The target is the Caenorhabditis protein CBR-GLRX-22: MGGASSTPPKPTLSEHSKKIAEEVKEHAVVLYTKDGCGYCVKAKNELYEDGIHYTEKNLNTVAKVFPDPQEYIKGLMDLTRQRTVPQIFICGKFVGGYTELNALRPNLAKILETCSVDHGETLRREFTSKI

The starting binder is a nanobody, numbered sequentially along its chain: QVQLVESGGGLVQAGGSLRLSCAASGITSDDVRNGWYRQAPGKERELVAGILQIFGAAYYADSVKGRFTISRDNAKNTVYLQMNSLKPEDTAVYYCAAIDFSTIAEEYWGQGTQVTVSS

Here is the predicted structure of the unmutated complex.
């Protein structure tokens, strides 16, 4: 009599999932995107309008460096349990997509002032921190 | 083991208020997304409100903006949905959900609580 639990089973993290979890800690704002994604454009435009630097990882291109591109994408989706793009990480934490980013908008700059990234460095906008 | 226990549902007349509670046990992370979802007869389950624990950001479906408020008491590990100005269209089974990102985005769901709004 196995458990008739309503709790769904926990997904198993792949090596891609584990690597992605570490890589998103290297930047204050990371967006995973795809070509032709309207909400990805909205997310990037909102960040640009607010002067917030972000790192974009377009899945149509970054997955191509792996011999197993679909397993890379699956690794991201297993980590976040979200099947859609954009997938957005703030201070190394998964936020969600555009809806959740938009909800953070009034406070995002303040949140980013306190970001810690791996190795104790706080990332800044490229244009602001130049020289 | 993680458990979500919902309470606060019931029958209420239109214009009234209800407060739903979702007590979570077994989650020790602060990297949690909480949500309330609802499912009316013959419809798909839909998001009502969500809250990101670590950043405190709340977001709402358009149909409930201005009437419903999601909140979280971190000390009690409990999520609330304050539902004001209830309409018959809000009649549904309401489900609490939690996604714990410290454990590879494990999803947890409550059993659901019925909310019935009479005209």
């Amino acid at each position: 009599m196995g458990g008739a639990s309503s709790t769904p089973p926990k997904p198993t993290l792949s090596e891609h999932s584990k690597k992605i979890a570490e890589e998103v800690k290297e930047h204050a704002v990371v967006l995973y995107t795809k070509d032709g994604c309207g909400y990805c454009v909205k997310a990037k435009n909102e960040l640009y309008e607010d002067g917030i630097h972000y790192t974009e990882k377009n899945l149509n291109t970054v997955a191509k460096v792996f011999p197993d591109p679909q397993e890379y994408i699956k690794g991201l989706m297993d980590l976040t349990r979200q099947r859609t793009v954009p997938q957005i990480f703030i201070c190394g934490k998964f936020v969600g997509g555009y809806t959740e980013l938009n909800a953070l908008r009034p406070n995002l700059a303040k949140i980013l002032e306190t970001c810690s990234v791996d190795h104790g460095e706080t990332l800044r906008r490229e244009f602001t921190s130049k020289i | 083991q993680v458990q979500l226990v919902e309470s606060g549902g019931g029958l209420v007349q239109a214009g009234g208020s209800l407060r739903l509670s979702c007590a979570a046990s077994g989650i020790t992370s602060d990297d949690v997304r909480n949500g309330w979802y609802r499912q009316a007869p013959g419809k798909e389950r839909e998001l009502v409100a969500g809250i990101l624990q670590i950043f405190g950001a709340a977001y709402y479906a358009d149909s409930v903006k201005g009437r419903f408020t999601i909140s979280r008491d971190n000390a009690k590990n409990t999520v609330y949905l304050q539902m004001n100005s209830l309409k018959p269209e809000d009649t549904a089974v309401y489900y609490c959900a939690a996604i714990d990102f410290s454990t590879i985005a494990e999803e947890y769901w409550g059993q659901g609580t019925q909310v019935t709004v009479s005209s």

All structures and outcomes here are model predictions, and none is an experimental result.

## Positions 33 and 52

What does R33F/L52I, spanning CDR1 and CDR2, do to the starting design? This candidate is predicted to bind far worse. Originally, R33 hydrogen-bonds to the backbone of target V95, and L52 rests against that same valine. Phenylalanine cannot donate such a bond, and isoleucine branches closer to the backbone than leucine. Either could matter, but the candidate has no reliable pose to inspect.

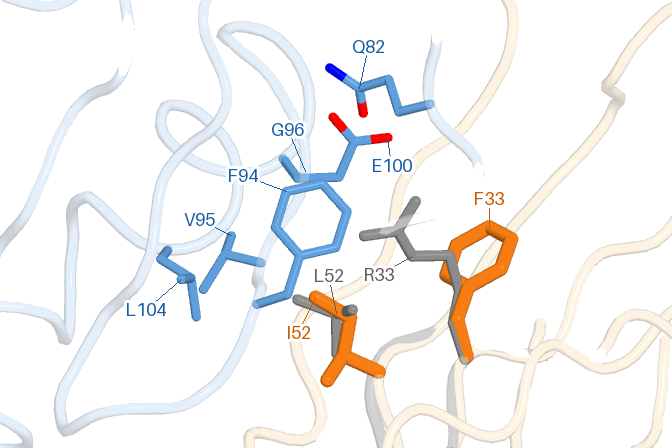
R33F/L52I laid onto the earlier pose near target V95 and E100, with old side chains gray, new ones orange and target residues blue. The close-ups each come from a single predicted structure, whose polar contacts are dashed; the text counts only contacts that most of the models share.

## Positions 55 and 105

How does F55Y/A105P, in CDR2 and CDR3, compare with the start? It is predicted to bind better and becomes the running best. Y55 keeps phenylalanine's hydrophobic contacts with target I90, V95, L104 and I111, trading a contact with K93 for a hydrogen bond to the I90 backbone. P105 retains alanine's backbone hydrogen bond to target R81 and adds packing against L79 and R81, although binder E107 loses its packing there. Either mutation could supply the gain.

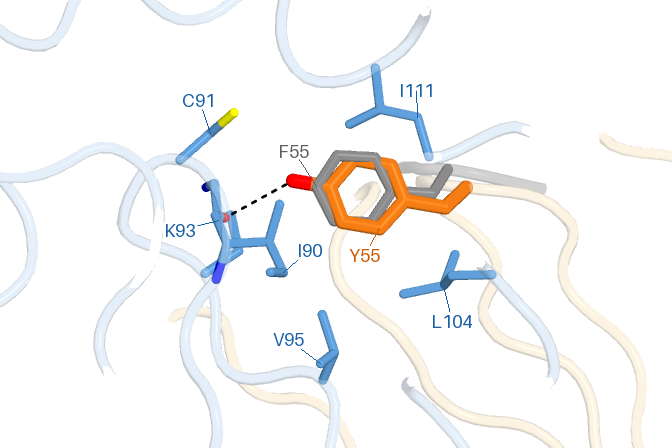
F55Y among target I90, V95, L104 and I111.

## Position 33

Does the conservative CDR1 mutation R33K make a difference? Yes, it is predicted to improve binding, and it is carried forward. Where arginine bonded to the backbone of target V95, lysine lies against target E100 and forms a salt bridge. That charge pairing probably outweighs the cost elsewhere, as binder Y55 loses its hold on target I90.

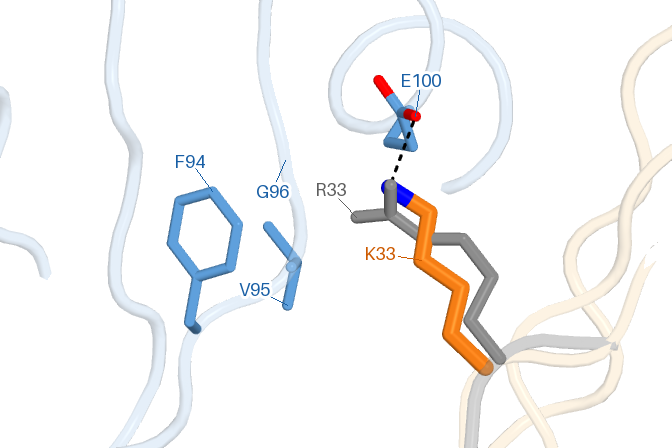
R33K beside target V95 and E100.

## Positions 55, 101 and 104

What happens with Y55R/F101L/I104V, across CDR2 and CDR3? Predicted binding is much worse, and the running best stands. Y55 had been touching target L104 and I111, F101 target T80 and F94, and I104 target L13. The mutations put a charge by a hydrophobic patch and shrink two nonpolar side chains. Each is a plausible cost, though the model cannot place this binder with confidence.

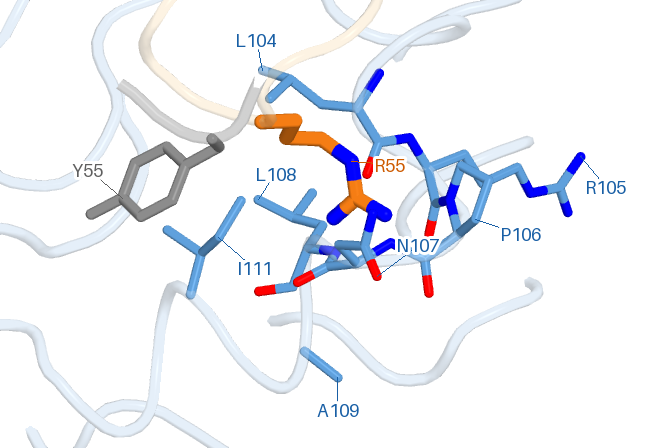
Y55R near target L104 and I111, with the candidate laid onto the earlier pose.

## Position 54

What about an aromatic ring in CDR2, through I54F? The candidate is predicted to bind better, making it the running best. Both isoleucine and phenylalanine lie against target K93, whose long carbon chain offers a nonpolar surface. Next door, binder Y55 regains its packing and backbone hydrogen bond at target I90 and also touches K93, so some of the benefit may come from how the loop settles.

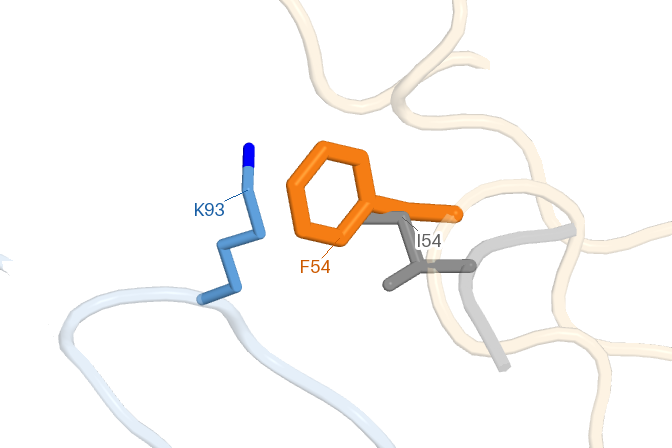
I54F beside target K93.

## Positions 31 and 57

Can CDR1 and CDR2 take the longer side chains of D31E/A57Q? Apparently not together: they are predicted to impair binding severely and are dropped. In the running best, D31 only grazes target K93, while A57 sits against target A103 and L104. Glutamine may be too large and polar for that spot, but without a dependable pose this is only an inference.

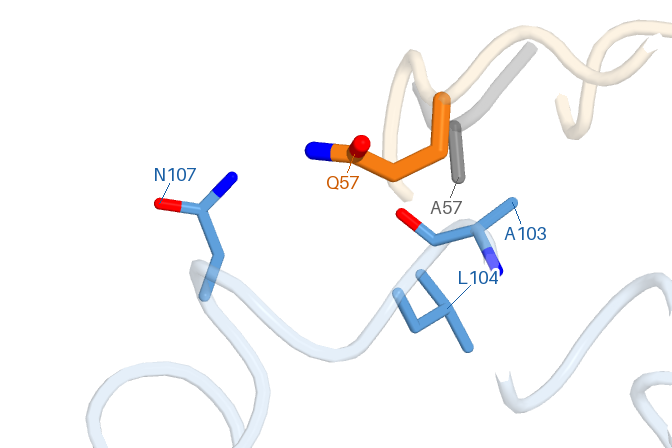
A57Q near target A103 and L104.

## Positions 98 and 99

What follows from A98P/I99T, at the base of CDR3? This candidate is predicted to bind far worse and is set aside. Neither original residue touches the target steadily, and neither does T99. The binder adopts a different pose, with P98 against target T7. Proline restricts the backbone and removes an amide hydrogen, so the mutations may act by reshaping the loop.

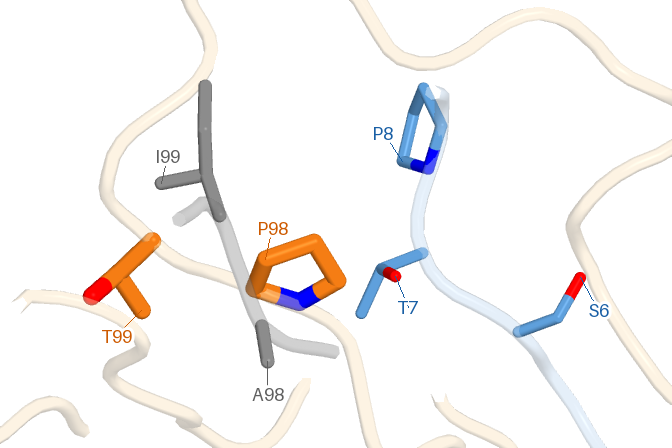
A98P/I99T near target S6, T7 and P8, with the old binder laid onto the new pose.

## Positions 53 and 101

How does Q53L/F101Y, in CDR2 and CDR3, fare? It is predicted to improve binding, and both mutations join the running best. Y101 preserves the ring's contacts with target T80 and F94 and adds a hydrogen bond to the T80 backbone. Binder E107 packs against target R81 again, while Y55 lets go of target I90 and K93. Position 53 makes no steady contact either way, so tyrosine is the likelier contributor, though it is not tested alone.

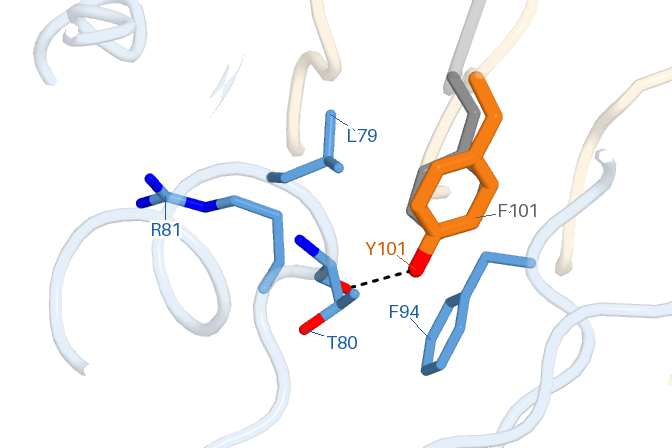
F101Y beside target T80 and F94.

## Positions 59 and 105

What is the effect of Y59H/P105L, again in CDR2 and CDR3? Binding is predicted to be much worse, so neither is kept. Y59 had covered target T99 and E100, and P105 had nestled among target L13, L79 and R81. Histidine offers a smaller ring, and leucine gives up proline's backbone restraint. No trustworthy pose emerges to show which matters more.

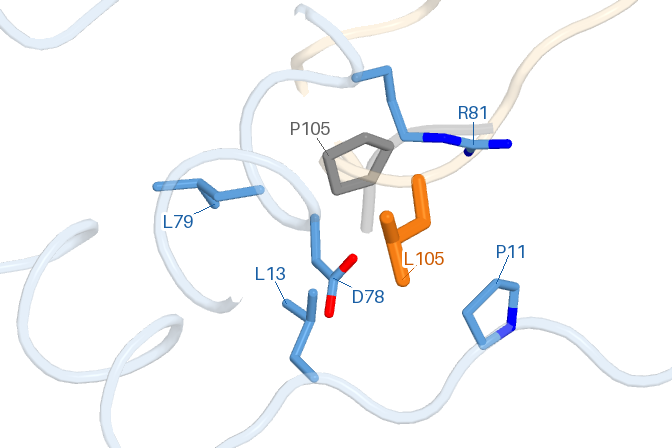
P105L near target L13, L79 and R81.

## Position 59

And Y59P on its own, in CDR2? It is predicted to impair binding greatly, leaving the running best unchanged. Proline still touches target T99 and E100 and adds A103, while binder Y55 and A57 gain contacts with target V95 and L104, respectively. However, binder K33, L52 and E106 lose their packing against target E100, V95 and K10, in that order. Tyrosine may therefore help seat the surrounding interface.

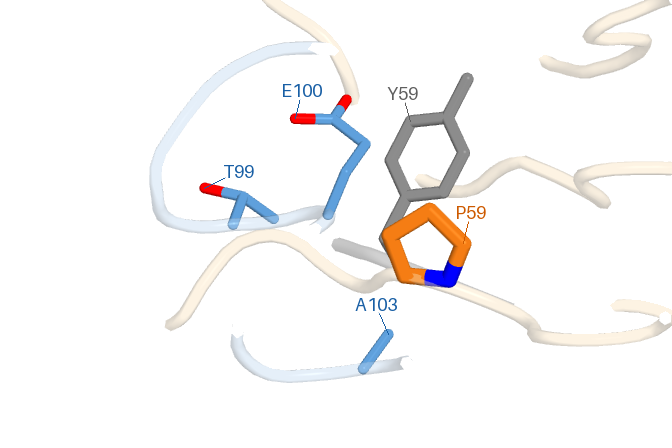
Y59P beside target T99, E100 and A103.

## Positions 52 and 59

Where does the CDR2 pair L52I/Y59R lead? To a candidate predicted to bind far worse, which is discarded. L52 had been touching target V95, E100 and L104, with Y59 against T99 and E100. Arginine might seem a natural partner for that glutamate, but no convincing pose supports the pairing. Losing the ring or changing leucine's shape could each spoil the fit.

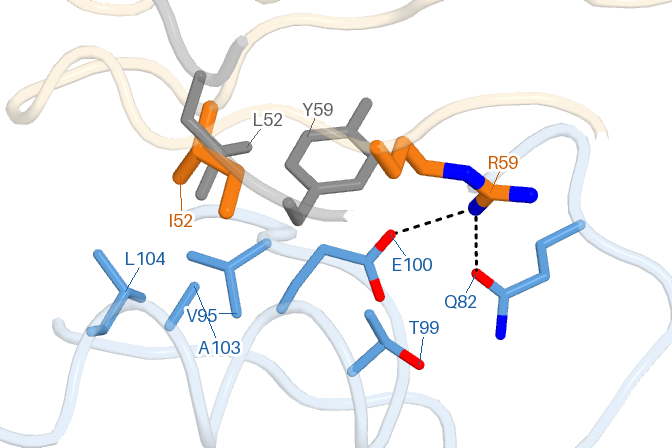
L52I/Y59R near target V95, T99, E100 and L104.

## Positions 52 and 104

What if L52D/I104E brings negative charges into CDR2 and CDR3? The pair is predicted to impair binding sharply and is not kept. D52 merely brushes target F94 and V95, losing leucine's packing against V95, E100 and L104. E104 keeps isoleucine's contact with target L13 but loses P11, and binder K33 stops packing against target E100. These largely nonpolar sites probably offer little compensation for stripping water from a carboxylate.

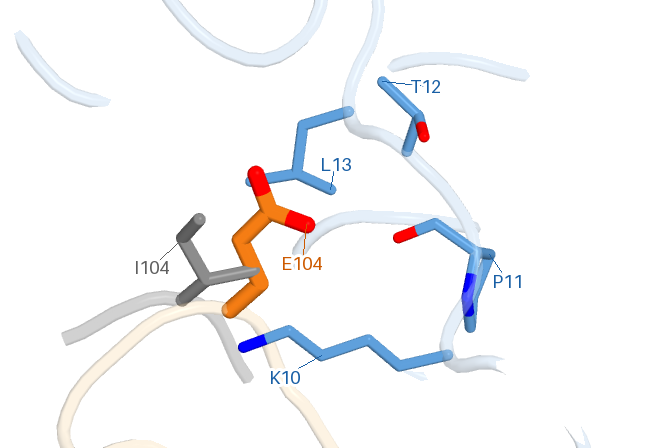
I104E near target K10, P11 and L13.

## Positions 34, 54 and 106

What does N34I/F54L/E106R, one mutation in each CDR, do? The candidate is predicted to bind better and takes over as the running best. L54 lies against target K93 as phenylalanine did, and position 34 has no steady contact before or after. E106 had a salt bridge with target K10, whereas R106 makes no lasting contact. The contacts do not explain the gain, but they suggest that this bridge is dispensable.

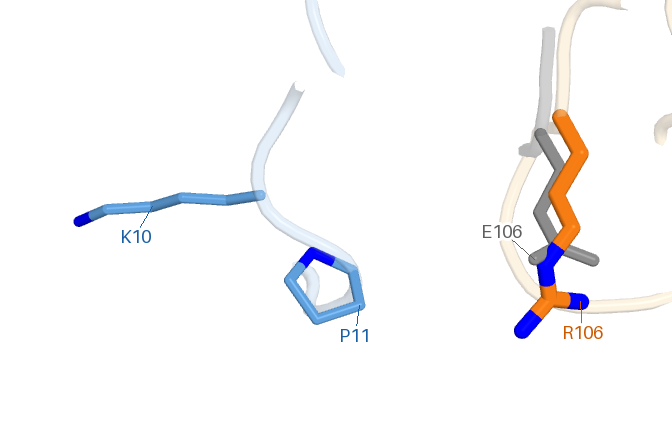
E106R near target K10 and P11.

## Positions 54, 57 and 58

How does CDR2 respond to L54N/A57Q/A58V? Predicted binding is far worse, so the running best stays. L54 had rested on target K93, while A57 and A58 lightly touched target L104 and A103, respectively. Asparagine removes nonpolar surface, and the other mutations add bulk. The pose is too uncertain to assign blame, although A57Q again appears in a large predicted loss.

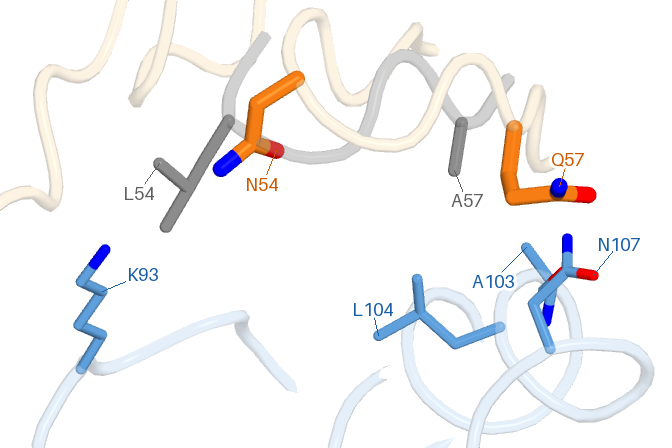
L54N and A57Q near target K93, A103 and L104.

## Positions 105 and 107

What comes of P105M/E107D in CDR3? It is predicted to bind much worse and is left behind. The pose shifts, and M105 touches target R81 but loses proline's contacts with L13 and L79. D107 keeps the salt bridge to R81 without glutamate's packing, and binder I99 also slips off that arginine. Charge pairing alone seems insufficient to hold this loop in place.

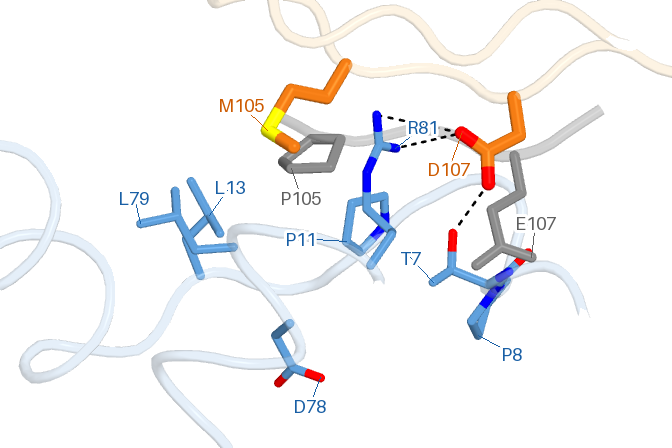
P105M/E107D near target L13, L79 and R81.

## Position 52

What does L52R do by itself in CDR2? It is predicted to impair binding heavily and is not carried forward. Arginine hydrogen-bonds to the backbone of target F94 but gives up leucine's contacts with V95, E100 and L104. Binder K33 loses a hydrogen bond to the target V95 backbone, which it makes in the running best. Binder Y55 and A57 gain packing against target V95 and L104, respectively, but this apparently cannot replace leucine's fit.

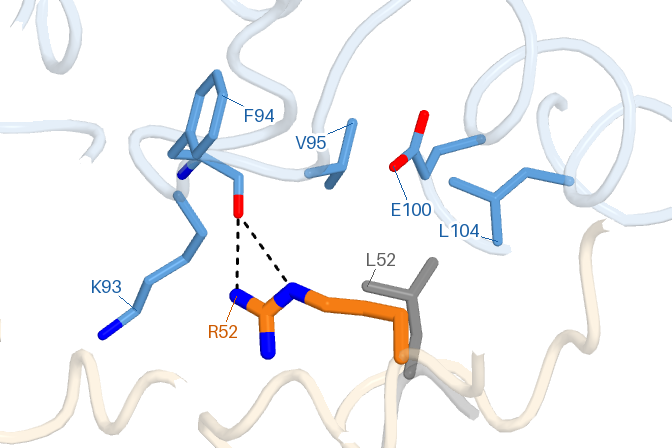
L52R near target F94, V95, E100 and L104.

## What the predictions favor

The overall best carries R33K/N34I/Q53L/I54L/F55Y/F101Y/A105P/E106R. It has a confidently modelled interface and is predicted to bind far better than the start.

Its sequence is: QVQLVESGGGLVQAGGSLRLSCAASGITSDDVKIGWYRQAPGKERELVAGILLLYGAAYYADSVKGRFTISRDNAKNTVYLQMNSLKPEDTAVYYCAAIDYSTIPREYWGQGTQVTVSS

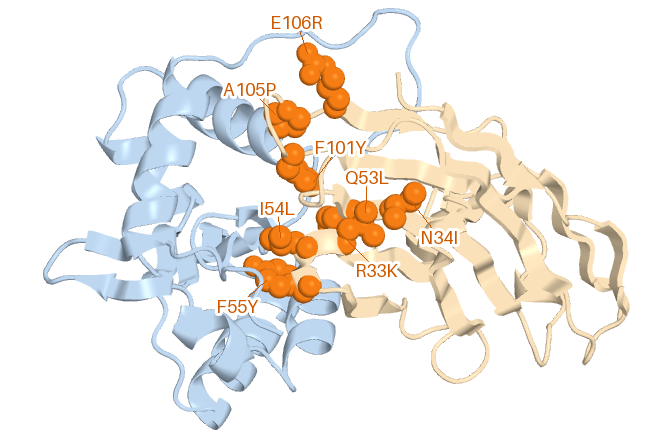
The whole final complex, with the target pale blue, the binder pale orange and side chains that differ from the start as orange spheres.

The predictions favor a close hydrophobic fit with well-placed polar anchors. In CDR2, that means leucine at 52 against target V95, E100 and L104, a sizeable nonpolar residue at 54 against K93, and tyrosines at 55 and 59 against L104 and I111 and against T99 and E100, respectively. In CDR3, it means tyrosine at 101 bonded to the target T80 backbone, isoleucine at 104 against P11 and L13, and proline at 105 among L13, L79 and R81. Binder K33, D31 and E107 supply salt bridges to target E100, K93 and R81, respectively.

The predictions most directly disfavor arginine at binder position 52 and proline at 59. With less certainty, since these mutations come in groups, they argue against other replacements at those two positions, charges at 55 or 104, glutamine at 57, proline at 98 and longer side chains at 105.